Side-chain changes in a minibinder against a DUF7793 protein

The target was a DUF7793 domain-containing protein from Bacteroidota.

Target sequence: MTLTEKYIILESHRSRASITEFWDNGIIFIKLDDNSEVTLTDAKEHHAFLKAKFDGKNKLRVLTESGRYTTIAKEAREFSTLPETNKMTLGSAVIIKSLAHRILINFIISFARQQNMHMRMFENKDNAVEWLLALEDKSI

Starting binder sequence: SDEFDEDDFDEDDPDGNAELRRLIREARDIINSDDSPEERKRRKDAFMDKMDEFAKKHGLEFLAYLLQQVLNYN

The two are predicted to dock like this:
Amino acid sequence: MTLTEKYIILESHRSRASITEFWDNGIIFIKLDDNSEVTLTDAKEHHAFLKAKFDGKNKLRVLTESGRYTTIAKEAREFSTLPETNKMTLGSAVIIKSLAHRILINFIISFARQQNMHMRMFENKDNAVEWLLALEDKSI
Amino acid sequence: SDEFDEDDFDEDDPDGNAELRRLIREARDIINSDDSPEERKRRKDAFMDKMDEFAKKHGLEFLAYLLQQVLNYN
């Protein structure tokens, strides 16, 4: 067994195109279905789940796993850029299945760091979890 | 974890790499500009239209979504 992080799923919600979980280590996990489109309604459900877990003080650790051929509607993307989401989030780890496109990936990572945004991409779920748990919330 | 910290995107697609580098340069120009916040937003939206077309062509829609999150952070 190569998993180094253990957790218990405290809450789980199945929606049209995703599963969202809340774990006992504080991580919110969103797994996007293969061959699906994330709509505005889906994005609002994800946001509501995050908002329900945010206590106004302790920022959230979000883990997202992309689906193969998952698309995101333009209005869903725009909704997801709302400042409320950024204010609630300590860090965002993203699991992606493609090794390609390093120029774009490196730019996104470099730009996120320039913005003091904790966002990182991984192929391995355990590494993503380890990174998220290692982040320090200095806003307290 | 070091899964994504090296190498060019696709050694076998130099035209795609070149187009992507032009898009990245455009994004940097918008960010570093002296534009008003409203004009910067308009330029970001126009840029995202271009990025969406590139992303659809290359199957990069999720990465384009992530780029938009970063572009509009703060």

All structures and binding effects were predicted from computed models of the interface rather than measured.

The first variant combined I31M, Q69I and N72F. Modeling suggested that it roughly retained the affinity of the starting binder, which remained the parent sequence, the basis for further changes. Binder residue 31, in helix 1, still touched target F111, while residues 69 and 72, in helix 3, still met target S80 and T81.

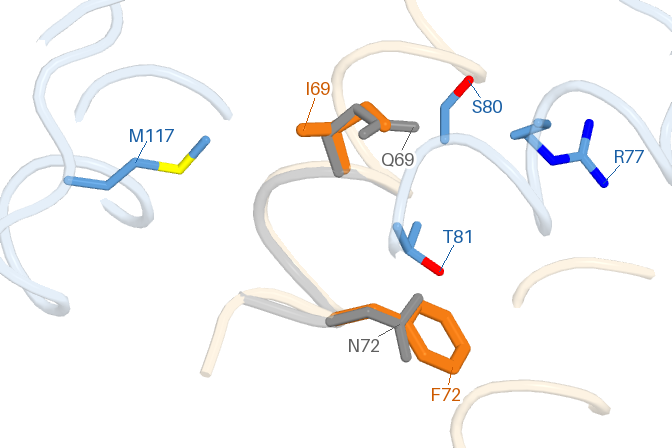
Q69I and N72F near target R77, S80, T81 and M117, with old side chains gray, new ones orange and target residues blue. Here and below, any dashes link polar atoms that lie close in one sampled model; the discussion ignores those that don't recur across predictions.

With F62A in helix 3, the binder was predicted to underperform the parent sequence by far. The phenylalanine had nestled among target L32, S66, I72, V94 and I96, whereas alanine reached only I96. Removing the ring probably left this largely hydrophobic pocket unfilled.

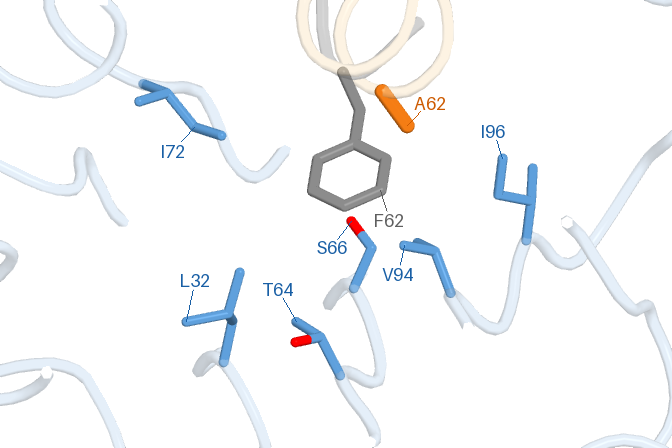
F62A amid target L32, S66, I72, V94 and I96.

Computationally, the binder carrying D29E, N72F and N74Q bound more favorably than the parent sequence and replaced it. Binder residue 29, in helix 1, still had no steady partner, and F72 stayed against target T81. The terminal residue, formerly grazing target N86 and Q115, now formed a backbone hydrogen bond to N86. That bond may have helped, but no change was tested alone.

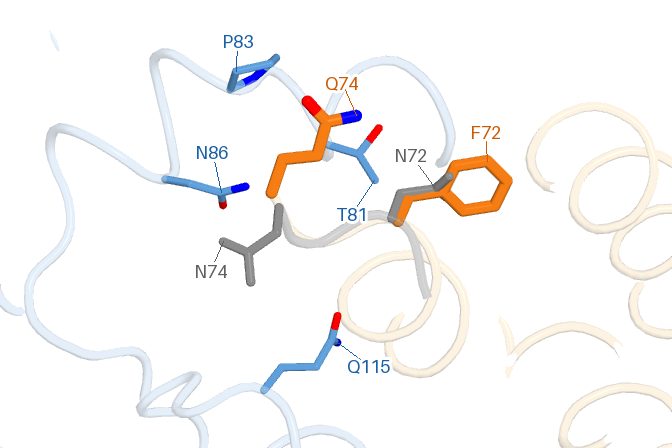
N74Q and N72F beside target T81, P83, N86 and Q115.

Modeling suggested that, upon F62Y, L67M and V70T in helix 3, the binder lost much of its affinity. Its pose shifted, and residue 62 left target L32 and V94 while gaining S98. Binder residue 67 exchanged target I108 for F111, and residue 70 lost target A112, M119 and a backbone hydrogen bond to Q115. The new hydroxyl groups may have suited these nonpolar sites poorly.

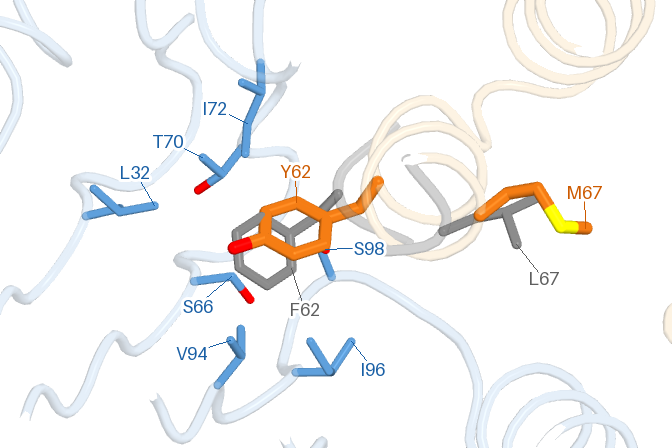
F62Y and L67M with target L32, I72, V94, I96 and S98.

With L20N in helix 1, the binder was expected to fall far behind the parent sequence. Leucine had covered target I103 and L104, but asparagine kept only I103, and binder M51 also lost target L104. A polar amide was probably a poor partner for this aliphatic patch.

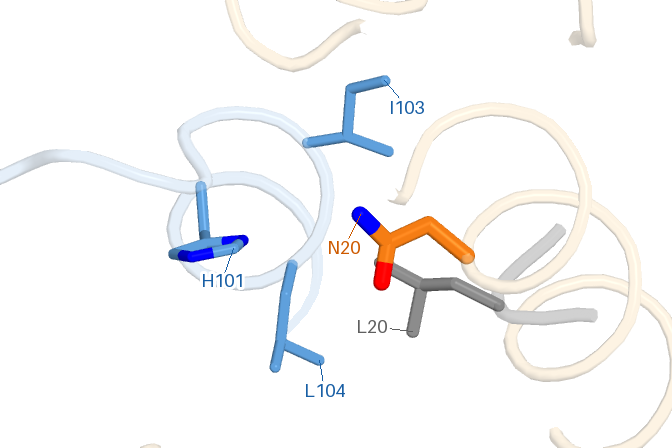
L20N beside target H101, I103 and L104.

The variant carrying M48Q and Y73S was computed to bind far less favorably than the parent sequence. Binder residue 48, in helix 2, lost target R77. In the binder's tail, tyrosine had rested on target N86, Q115 and M117, whereas serine only skimmed the surface. The salt bridge from binder D49 to target K74 also disappeared. Either change could have been responsible.

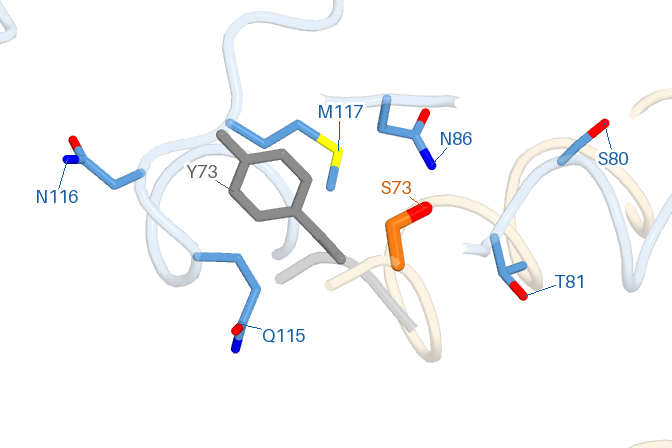
Y73S near target N86, Q115 and M117.

Modeling suggested that, upon D52M in helix 2, the binder gained affinity, and this variant became the parent sequence. A salt bridge to target R77 gave way to packing against the same arginine, while binder N17 and V70 picked up target I103 and M117, respectively. Methionine can lie along arginine's hydrocarbon stem and is easier to strip of water than aspartate, which may explain the gain.

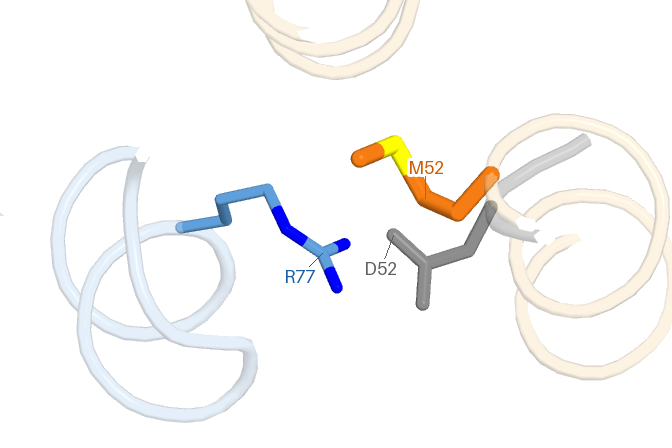
D52M beside target R77.

With I31M, Y65F and Q69K included, the binder was predicted to track the parent sequence closely, and the changes were not kept. Binder M31 stayed on target F111. In helix 3, residue 65 kept target I72 and R77 and added S80, which residue 69 now only brushed. The tyrosine hydroxyl appeared dispensable, although opposing effects could have canceled.

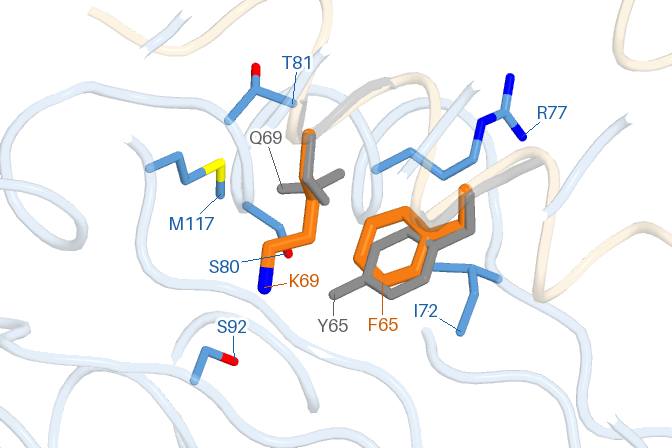
Y65F and Q69K near target I72, R77, S80 and T81.

Computationally, the binder carrying L63Y, L66I and V70E bound far less favorably than the parent sequence. It could not be placed reliably, so its contacts were unknown. The original helix 3 residues had faced a mostly hydrophobic surface including target L104, I105, V94, M121 and F111, where extra bulk, altered branching or a buried charge could each have interfered.

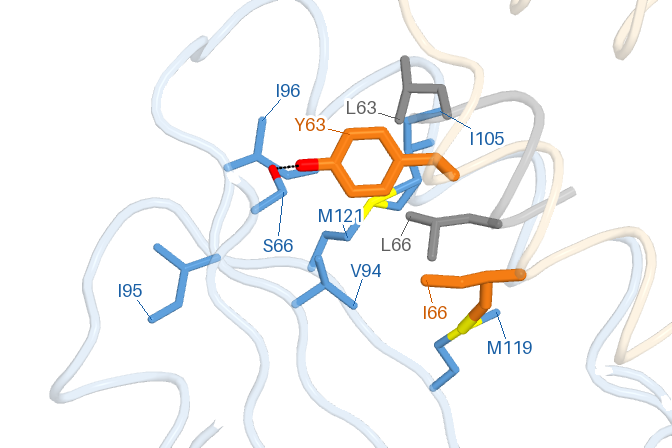
L63Y and L66I with target V94, I96, I105 and M121.

Upon L71G in helix 3, the modeled affinity dropped sharply. Leucine had leaned on target F111, and the variant gave no dependable bound arrangement. Glycine both removes the side chain and tends to destabilize helices, and either effect may have mattered.

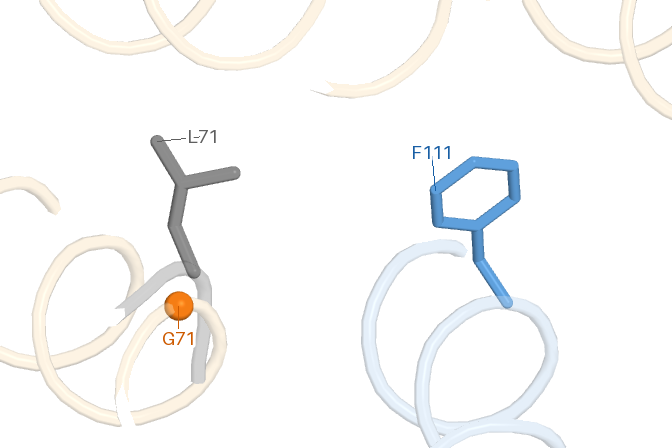
L71G with target F111.

With L67F and Y73S, the binder was expected to trail the parent sequence by a wide margin. Binder F67 kept the leucine's partners, target F107 and I108, although binder A27 lost F107. Serine again made only glancing contact in the tail. Its recurrence hinted that the tyrosine mattered, but Y73S was never tested alone.

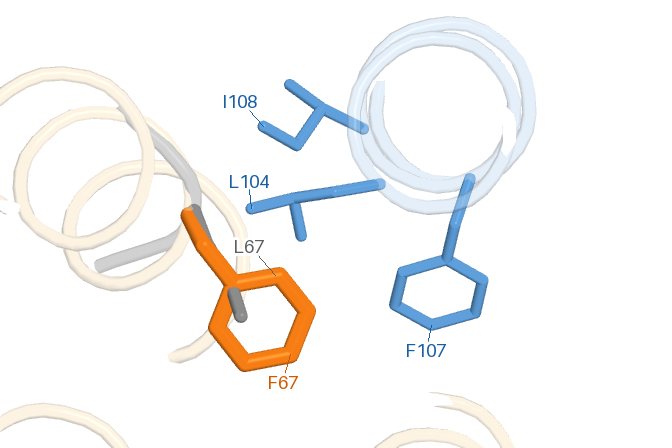
L67F beside target L104, F107 and I108.

In the calculations, the variant carrying I31M, D49Q and F62Y bound much less favorably than the parent sequence. Binder M31 still met target F111, but neutralizing residue 49 in helix 2 removed the salt bridge to target K74. Binder Y62 retained only target I72 and V94. Both the lost charge pair and a hydroxyl in the pocket were plausible causes.

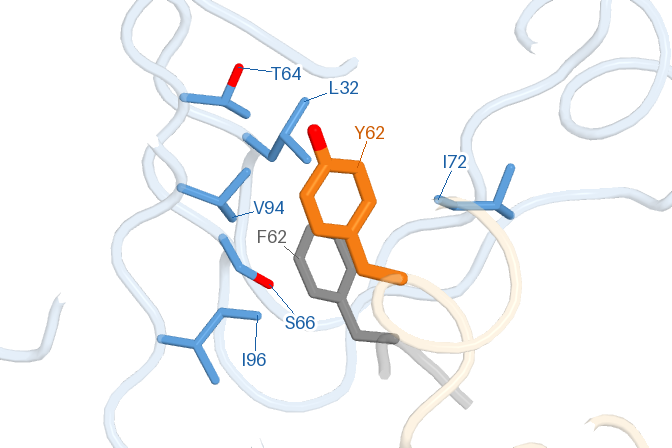
F62Y amid target L32, S66, I72, V94 and I96.

Modeling suggested that Q69R, V70Y and F72W in helix 3 together cost much of the binder's affinity. The arginine gained hydrogen bonds to target N86 and the backbone of S80. However, binder residue 70 traded target F111, A112 and M117 for M119, and residue 72 lost target T81. The larger rings may have fitted too poorly for the new bonds to compensate.

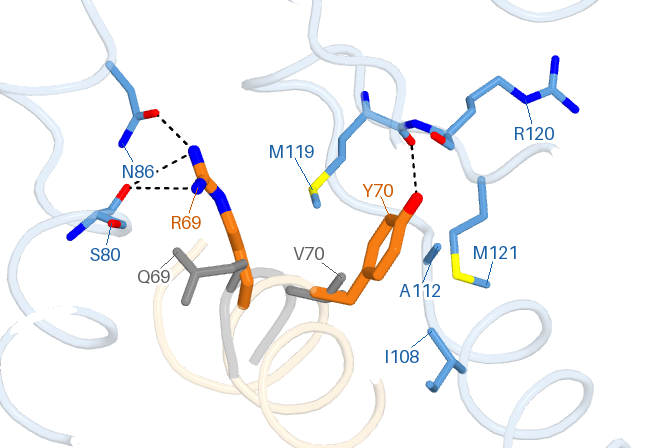
V70Y and Q69R near target S80, N86, A112 and M119.

With D7E, Y65D and L67F included, the binder was predicted to underperform the parent sequence severely. Binder E7, in a loop, grazed target I103. Binder D65 added a salt bridge to target R77 and a hydrogen bond to the I72 backbone, and binder F67 additionally reached target F111. These gains did not explain the result, though losses elsewhere, including the bridge from binder D49 to target K74, may have contributed.

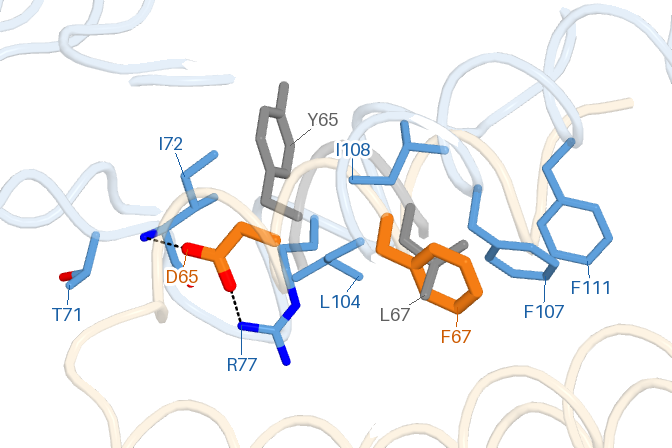
Y65D and L67F with target I72, R77, F107, I108 and F111.

Computationally, the binder carrying I24L and I31M in helix 1 bound more favorably than the parent sequence, and both changes were kept. Binder residue 24 held target I103 and F107 and added L104, while residue 31 stayed on target F111. Leucine branches farther from the backbone than isoleucine and may have fitted this patch better, although its effect was not isolated.

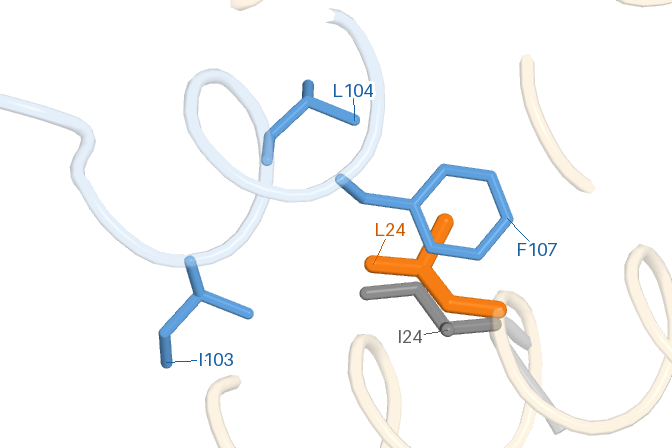
I24L beside target I103, L104 and F107.

Modeling suggested that, upon L63I, F72L and Y73R, the binder suffered a large loss of affinity. Its helix 3 residues 63 and 72 kept their partners, but residue 73 lost target Q115, and binder L20 and L60 both lost target L104. Altered helix packing or removal of the tail's aromatic ring could have been responsible.

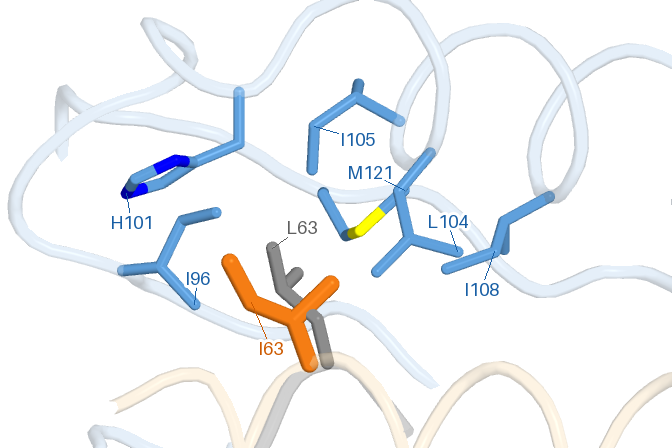
L63I near target H101, L104, I105 and I108.

The best design overall carried I24L, D29E, I31M, D52M, N72F and N74Q. It was predicted to bind far better than the starting binder, with a confidently modeled interface.

Final binder sequence: SDEFDEDDFDEDDPDGNAELRRLLREAREIMNSDDSPEERKRRKDAFMDKMMEFAKKHGLEFLAYLLQQVLFYQ

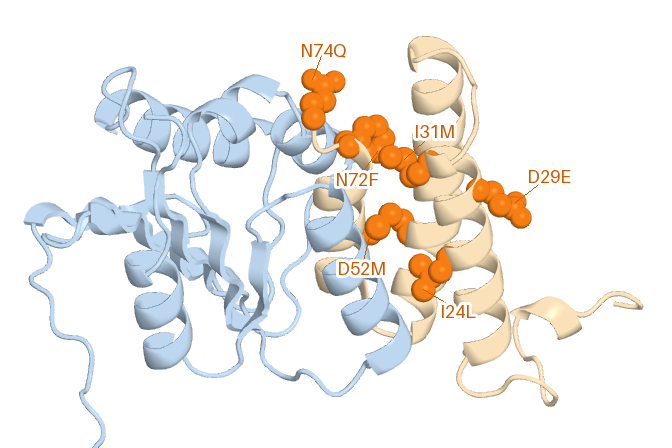
The final complex, with the target pale blue, the binder pale orange and side chains that differ from the start as orange spheres.

The predictions favored a binder with a closely fitted hydrophobic face. Single changes gave the clearest support to binder F62 in the pocket around target I72, V94 and I96, binder L20 on target I103 and L104, and binder L71 on target F111. Against target R77, methionine was preferred to aspartate at binder position 52.

Combined changes suggested, less directly, keeping the binder's aliphatic L63, L66, L67 and compact V70, aromatic rings at 65 and 73, and an acidic residue at 49 opposite target K74. Binder L24 with M31, and E29 with F72 and Q74, were favored as groups, while position 69 seemed to tolerate isoleucine or lysine. The predictions disfavored shrinking the hydrophobic anchors or making them polar, as well as variants with aromatic rings at binder positions 63, 67 or 70. Extra hydrogen bonds did not rescue variants that lost packing elsewhere.